Mutating an antibody Fv against UPF0235 protein A2Z13_02755

The target is the bacterial UPF0235 protein A2Z13_02755: MTGTSAAFSVRVLPRSAREEVAGIAGDAVRIRLKAPAVENRANEALVRFLSRALGVPCGQVELLAGQRTRHKVVRIHGMSREEIFRRLGLEQPPDQAASLR

The starting Fv, numbered sequentially along each chain, is: VH: DVQLQESGPSLVKPSQTLSLTCSVTGDDITNEEWSWIRKFPGNRLEYMGYVDGEGSTNYNPSLKSRISITRDTSKNQYYLDLNSVTTEDTATYYCANNFGDYWGQGTLVTVSA VL: DIVLTQSPATLSVTPGNSVSLSCRASQSVDELLHWYQQKSHESPRLLIKFIDWRLSGIPSRFSGSGSGTDFTLSINSVETEDFGMYFCQQSHQQPLTFGGGTKLEIK

Structure prediction before any mutation:
């Protein structure tokens, strides 16, 4: 139980009509943003969106990787991954054995 | 459903350039970072480099003088060129997205005279 | 380069028993440590991201733990389909690097 920080993958869907969490696919959290995909605007929009959605200061949202692509890695300080997903309206990956494909 | 498939020669002579293609289906290649990884005899994996969504590259420094990764977005393909190969470049070559969610089947390339 | 040292190199186990595979980093890799499985004649498959995030479709008998430089992949009650190679991989620092692997084989 590490409530101090957690990292997770994000897939940005740019130029969207609204900003929202759009589920998990390919083991990344899909996030719709209004900003275009290019330049720092998508990165800044992502940080602001997560700050608001999680109720944390922007300084606690850290972009670790993927600065110039839609697939990014984010770390949230001061919150466990379980709590992050709960606040984003996401279920944790199921603990069900299935195809390993 | 994203799928990757490597293609290219299985035999290359020393000093030549090893050239491989990765064909990607199920997503636009500008949406991900795409990498090449190789597995040597003896099960050692080496990360070679990647190309990002804007076409910029990042290479393993051990290969920087010999490696080139390029892409053709109209064909949804990206490529590996490895110059001046030796028998030590014999390996199974994989294409994959940089975060490791999707992998090709791998293609064995043997470098021998 | 960050060197990842996996031990043991080979682990022989009777199905039904539990095992732990070690990965040690030459310097901190933060939370950016991942585990792959590779069975004979297959491509690597990502099992666990960010130390302990088990991917969808991966059986619950697989779990990851650790921090900083010391990491463990645990397999409770090994099944025959689990035999193969296991690699750790770090994404904290370029170039991305893999461990040397642990071969899990039937005893």
């Amino acid at each position: 139980m590490t409530g101090t920080s957690a990292a997770f993958s994000v897939r940005v869907l740019p130029r969207s009509a609204r900003e929202e969490v759009a589920g998990i696919a390919g083991d990344a959290v899909r996030i719709r943003l209004k900003a275009p995909a290019v330049e720092n605007r998508a990165n800044e929009a992502l940080v602001r969106f997560l700050s608001r959605a999680l109720g944390v200061p922007c300084g606690q949202v850290e972009l670790l990787a993927g600065q110039r692509t839609r697939h990014k890695v984010v770390r949230i300080h001061g919150m466990s991954r379980e709590e992050i997903f709960r606040r984003l309206g996401l279920e944790q990956p199921p603990d069900q054995a299935a195809s390993l494909r | 459903d994203v799928q990757l498939q490597e293609s290219g020669p299985s035999l290359v002579k020393p000093s030549q350039t090893l050239s491989l293609t990765c064909s990607v289906t199920g997503d636009d290649i500008t949406n991900e970072e795409w990498s090449w990884i190789r597995k040597f005899p003896g099960n050692r994996l080496e990360y070679m480099g990647y190309v990002d969504g804007e076409g910029s590259t990042n290479y393993n420094p051990s290969l920087k003088s010999r490696i080139s990764i390029t892409r053709d977005t109209s064909k949804n393909q990206y490529y590996l060129d490895l110059n001046s190969v030796t028998t030590e470049d014999t390996a199974t070559y994989y294409c994959a997205n940089n975060f490791g969610d999707y992998w090709g089947q791998g293609t064995l390339v043997t470098v021998s005279a | 380069d960050i060197v990842l040292t996996q031990s043991p190199a080979t682990l022989s186990v009777t199905p039904g028993n539990s095992v732990s595979l070690s990965c040690r980093a030459s310097q901190s890799v933060d939370e950016l440590l991942h585990w792959y499985q590779q069975k004979s004649h297959e491509s690597p498959r990502l099992l666990i991201k960010f130390i302990d995030w088990r991917l969808s479709g991966i059986p619950s008998r697989f779990s990851g733990s650790g921090s900083g430089t010391d990491f463990t992949l645990s397999i409770n009650s090994v099944e025959t389909e689990d035999f193969g190679m296991y690699f750790c991989q770090q994404s904290h620092q370029q170039p991305l690097t893999f461990g040397g692997g642990t071969k899990l084989e039937i005893k």

All structures and outcomes described here come from model predictions, not from experiments.

The first mutant carries heavy-chain N31→M, in CDR-H1. Predicted binding is essentially unchanged. N31 hydrogen-bonds to and lies against R70 in a target loop; methionine rests on target V38 and R70 and bonds to R70 through the backbone. Nearby, heavy-chain D27 switches its salt bridge from target R11 to R70, heavy-chain D101 picks up R11, and heavy-chain E32 loses target H71. These exchanges may roughly cancel, and the starting design remains the parent.

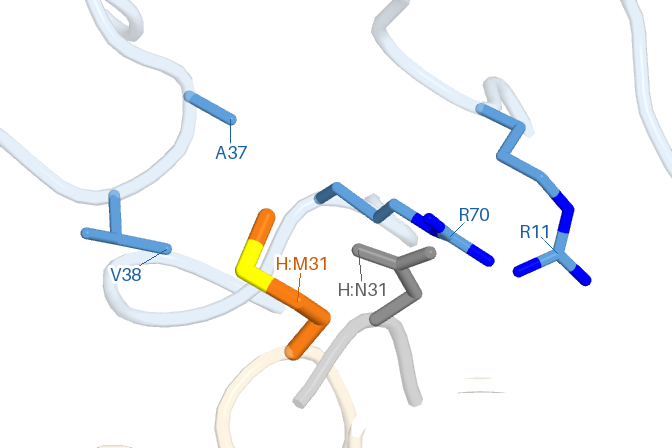
Heavy-chain N31→M beside target R11, V38 and R70, with the old side chain gray, the new one orange and target residues blue. In every panel, a dashed line is a polar contact in that particular model; the description keeps to bonds found in a majority of the models.

Heavy-chain F99→P + light-chain K49→E greatly reduces predicted binding, leaving no reliable model of the complex. In the parent, F99 of CDR-H3 covers target H71 and V73, while framework K49 hydrogen-bonds to target S9 and the backbone of target D27. Proline removes the aromatic ring and constrains the loop, and glutamate brings negative charge toward an acidic residue. Either could explain the loss.

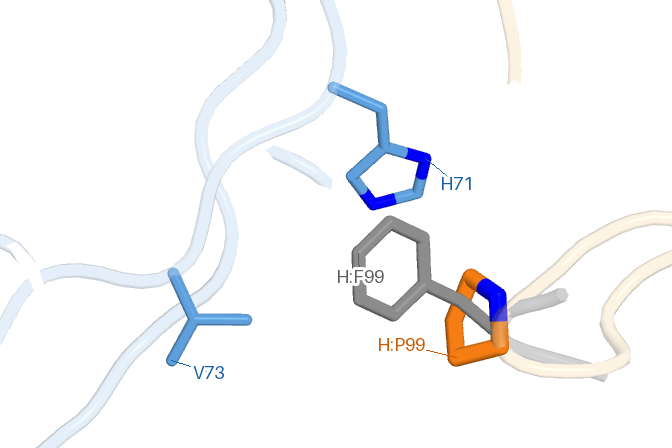
Heavy-chain F99→P near target H71 and V73, with the mutant laid onto the parent's pose.

With heavy-chain N97→G + light-chain D52→A, predicted binding is sharply reduced, and the pose becomes uncertain. D52, in CDR-L2, forms a salt bridge with R81 on a target helix, which alanine cannot do. N97 only grazes target H71, but glycine could loosen CDR-H3. The lost charge pair is the more visible explanation, although the two effects cannot be separated.

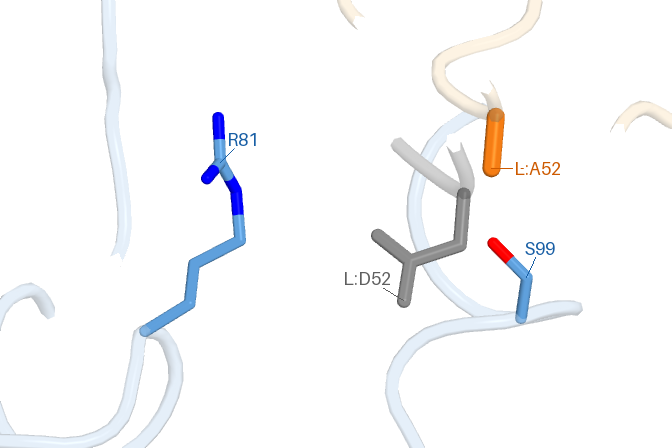
Light-chain D52→A near target R81 and S99.

The next mutant combines heavy-chain D101→Y + light-chain W53→E. Predicted binding is severely reduced, and no dependable pose emerges. In CDR-H3, D101 sits near the like charge of target D27. In CDR-L2, W53 spreads across target F8, D27, R81, F85 and P93. Replacing that broad ring with a small, charged group plausibly leaves a largely nonpolar surface uncovered, but this pair alone cannot assign the blame.

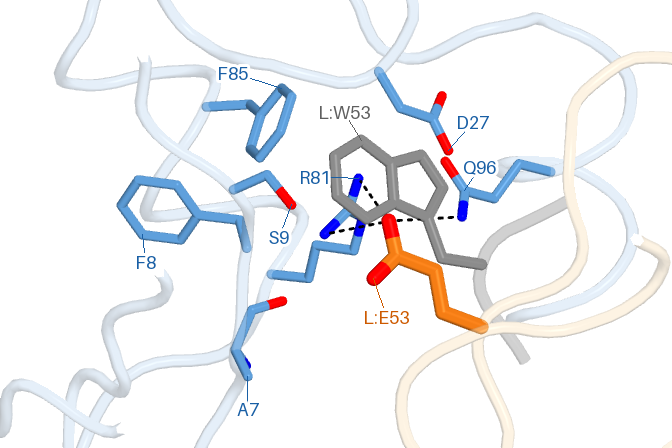
Light-chain W53→E among target F8, D27, R81 and F85.

Light-chain E31→L, in CDR-L1, improves predicted binding. The glutamate hydrogen-bonds to target S5 and the backbone of A7, and touches A6. Leucine gives up the hydrogen bonds and nestles against target A6, A7 and R75. A nonpolar side chain probably suits this alanine-rich stretch of strand because it can cover the surface without the cost of stripping water from a charge. This mutant becomes the parent.

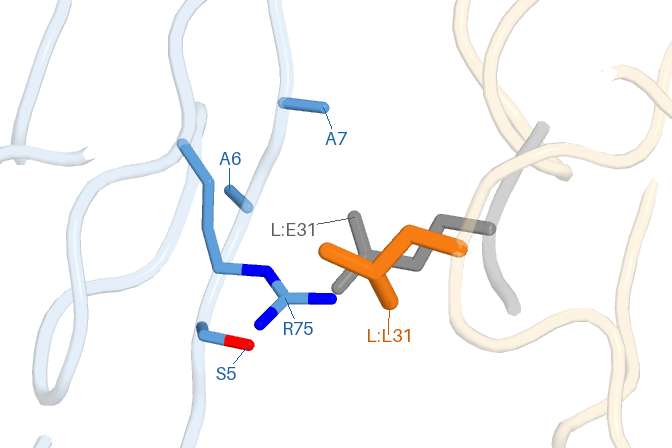
Light-chain E31→L beside target S5, A6, A7 and R75.

Heavy-chain N31→D leaves predicted binding about the same. Aspartate still lies against target R70 and forms salt bridges with R11 and R70, but the asparagine's hydrogen bonds to R70, including the one between backbones, are no longer seen. Exposed charge pairs compete with water, so they may be worth no more than the bonds they replace. N31 stays.

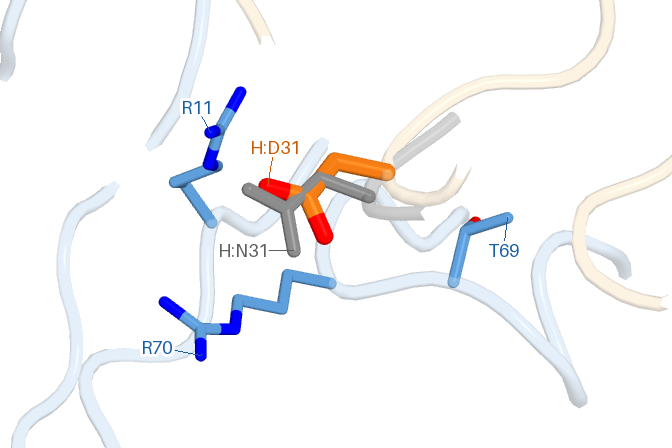
Heavy-chain N31→D near target R11, T69 and R70.

For heavy-chain E33→T + light-chain D30→Y, predicted binding is strongly reduced, and the Fv cannot be placed with confidence. E33, in CDR-H1, makes only glancing contact with target G66 and T69. D30, in CDR-L1, forms a salt bridge with target R75 that neutral tyrosine cannot reproduce. That loss is a likely cause, though a contribution from threonine is not excluded.

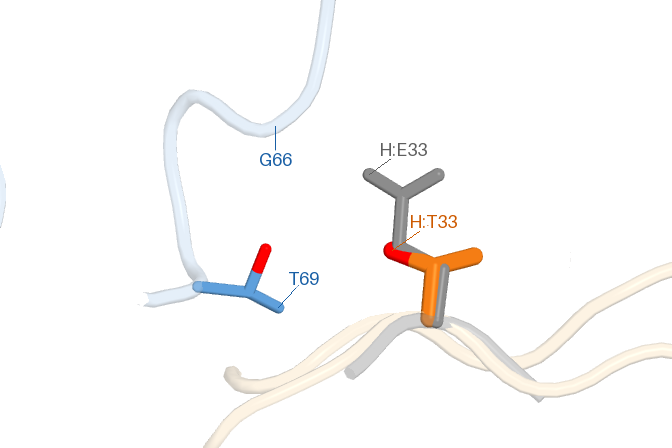
Heavy-chain E33→T near target G66 and T69, with the mutant superimposed on the parent's pose.

Predicted binding is improved by heavy-chain E54→Y + light-chain L96→H. In this parent, E54 of CDR-H2 leans on target R68 and forms a salt bridge with it. Tyrosine stays against R68 and also reaches target E39, touching it and hydrogen-bonding to its backbone. A flat ring is a good general partner for arginine, which may compensate for the lost charge. Position 96, in CDR-L3, has no persistent target contact with either side chain. The contacts point toward tyrosine, but an indirect effect of histidine remains possible. Both mutations pass into the new parent.

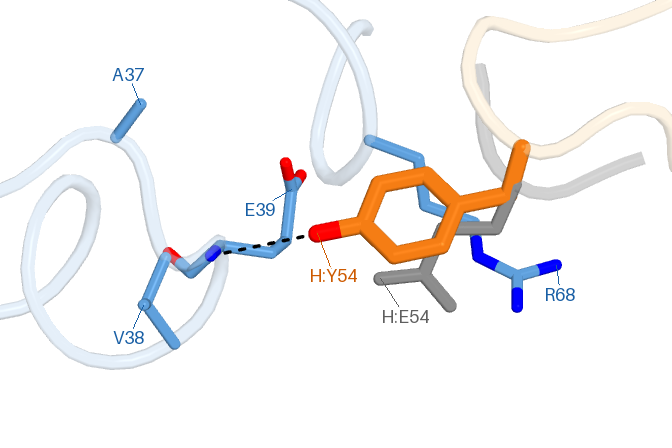
Heavy-chain E54→Y beside target V38, E39 and R68.

Light-chain D30→M on its own greatly reduces predicted binding, and the model finds no convincing pose. Methionine, like the tyrosine tried earlier, cannot make the salt bridge to target R75. Here no second mutation clouds the comparison, so the charge pair appears important. Nonpolar contact suits neighboring light-chain position 31, but does not seem to substitute for the acid at position 30.

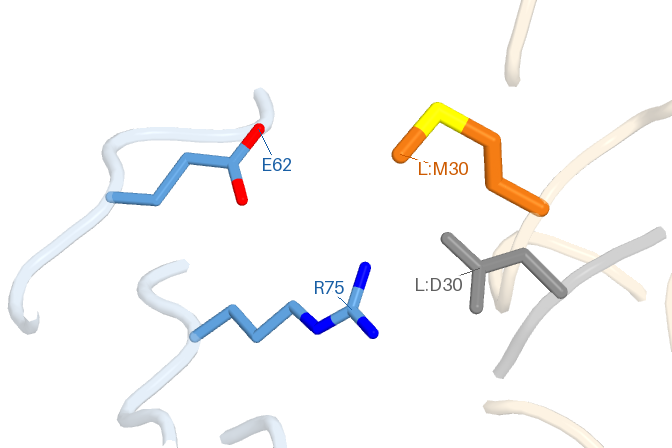
Light-chain D30→M near target E62 and R75.

When heavy-chain G53→A is introduced into CDR-H2, predicted binding is reduced. Glycine just brushes target R68 and T69, whereas the added methyl group presses on T69. Meanwhile, heavy-chain N31 loses its contact with target R11 and its backbone hydrogen bond to H71, and heavy-chain D52 no longer rests on R68. Even a small side chain may displace these closely fitted loops, so glycine is retained.

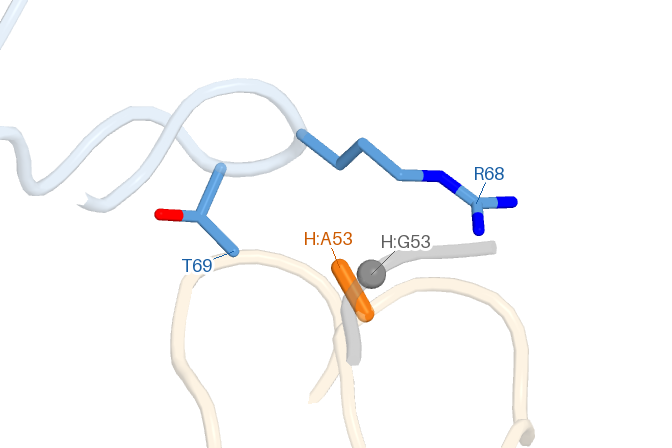
Heavy-chain G53→A beside target R68 and T69.

Heavy-chain Y54→L + heavy-chain N97→I gives a large reduction in predicted binding. Leucine keeps contact with target R68 but loses E39, and isoleucine lacks even the asparagine's faint contact with target H71. The surrounding network shifts: heavy-chain N31 and E32 lose hydrogen bonds to H71, heavy-chain N98 and D101 engage it instead, and E32 pairs with target R11. Loss of the ring, a reshaped CDR-H3, or both could be responsible.

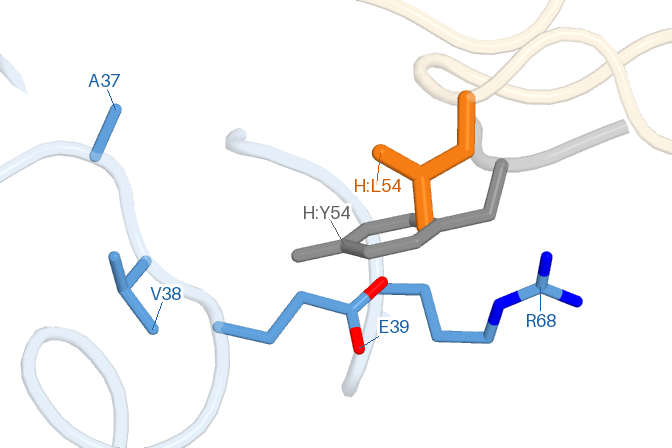
Heavy-chain Y54→L near target V38, E39 and R68.

Shortening a CDR-L3 side chain with light-chain Q93→N leaves predicted binding effectively unchanged. Neither amide makes lasting contact with the target, so little effect is expected. Heavy-chain Y54 stops resting on target E39, which suggests that this particular contact contributes little. The parent is kept.

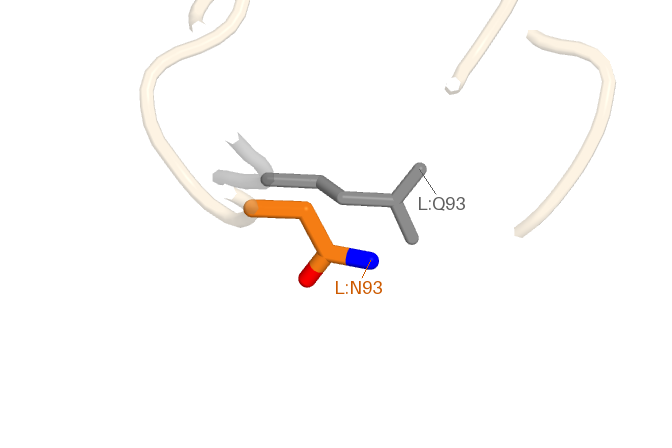
Light-chain Q93→N, with no target residue close enough to be drawn.

With heavy-chain N31→D + heavy-chain D101→E, predicted binding is again much the same. D31 trades backbone hydrogen bonds to target R70 and H71, and a further bond to R70, for salt bridges with R11 and R70. Heavy-chain E32 also pairs with R11. At position 101, the longer acid only skims target H71, just as aspartate does in this parent. Neither mutation is carried forward.

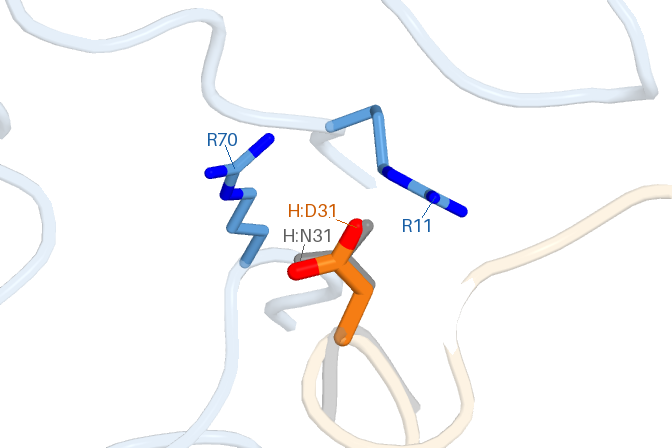
Heavy-chain N31→D beside target R11 and R70.

Heavy-chain D101→Y, now made alone, improves predicted binding. Where aspartate scarcely reaches target H71, tyrosine lies against G26 and D27 in a target loop. Light-chain W53 also extends its contact to target I24 and A28. The ring probably helps by covering the loop while removing a negative charge from the vicinity of target D27. The gain comes even though heavy-chain Y54 loses its hydrogen bond to target E39 and heavy-chain D52 no longer rests on R68. It also suggests that light-chain W53→E caused the earlier loss in the paired mutant, although the parent was different then. This mutant becomes the parent.

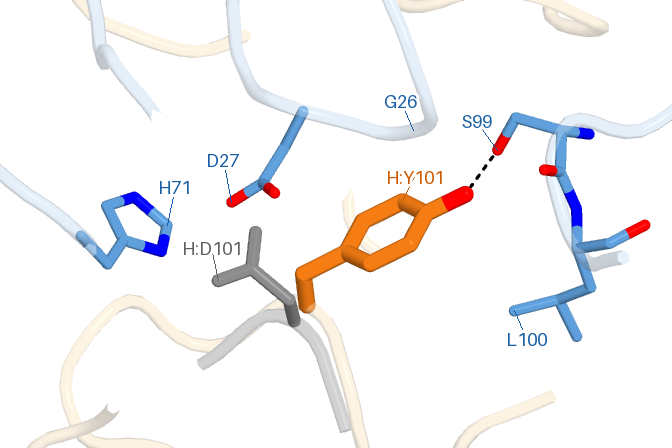
Heavy-chain D101→Y near target G26, D27 and H71.

Predicted binding shows no appreciable change with light-chain S56→H, in CDR-L2. Serine lightly touches target Q92, while histidine settles against P94, and light-chain S60 loses a backbone hydrogen bond to target D95. One contact near the target's C-terminus seems to be exchanged for another of similar value, and S56 stays.

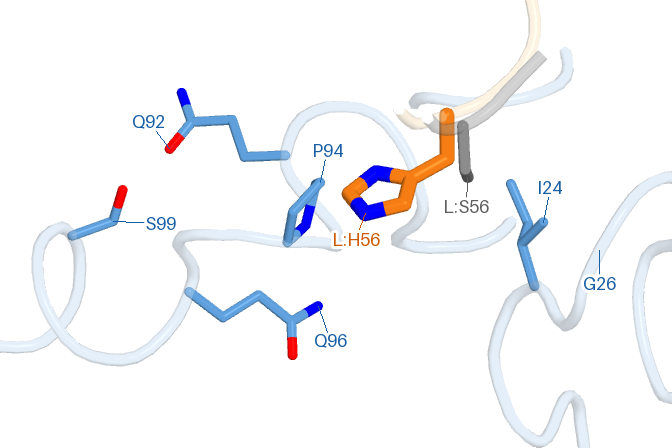
Light-chain S56→H near target Q92, P94 and Q96.

Heavy-chain N31→D, tested on the current parent, leaves predicted binding nearly unchanged. Salt bridges to target R11 and R70 once more replace the hydrogen bonds to R70. The repeated result suggests that extra negative charge adds little here, perhaps because heavy-chain D27 and E32 already pair with R11. The parent is retained.

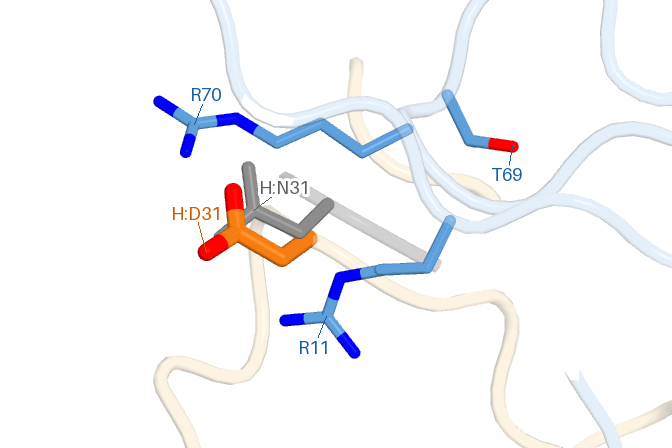
Heavy-chain N31→D beside target R11, T69 and R70.

The best design overall carries heavy-chain E54→Y + heavy-chain D101→Y + light-chain E31→L + light-chain L96→H. Its predicted binding is greatly improved over the start, and its interface is modelled with confidence.

Its sequence is: VH: DVQLQESGPSLVKPSQTLSLTCSVTGDDITNEEWSWIRKFPGNRLEYMGYVDGYGSTNYNPSLKSRISITRDTSKNQYYLDLNSVTTEDTATYYCANNFGYYWGQGTLVTVSA VL: DIVLTQSPATLSVTPGNSVSLSCRASQSVDLLLHWYQQKSHESPRLLIKFIDWRLSGIPSRFSGSGSGTDFTLSINSVETEDFGMYFCQQSHQQPHTFGGGTKLEIK

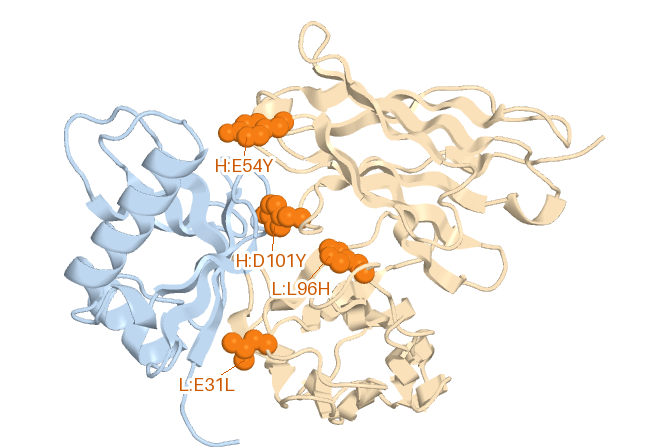
The whole final complex, with the target pale blue, the Fv pale orange and side chains that differ from the start as orange spheres.

Against this target, the predictions favor nonpolar and aromatic cover combined with well-placed acids. Leucine at light-chain 31 suits target S5 to A7, and tyrosine at heavy-chain 101 suits target G26 and D27; each outperforms an acid in a single mutant. Light-chain W53 covers the patch around target F8, I24 and F85, while light-chain F50 and heavy-chain F99 meet target V73. Tyrosine at heavy-chain 54 appears to suit target R68, although it arrived together with light-chain H96.

Among the charges, the clearest predicted need is an acid at light-chain 30 facing target R75. Light-chain D52 opposite target R81 and light-chain K49 opposite target D27 also look worth keeping, though they, like light-chain W53 and heavy-chain F99, were changed only in double mutants. Heavy-chain D27, E32 and D52 supply partners for target R11 and R68.

The predictions argue against neutralizing light-chain D30, adding bulk at heavy-chain G53, or stripping rings from the aromatic contacts. They show no clear reward for more negative charge at heavy-chain 31, or for the mutations tried at light-chain 56 and 93.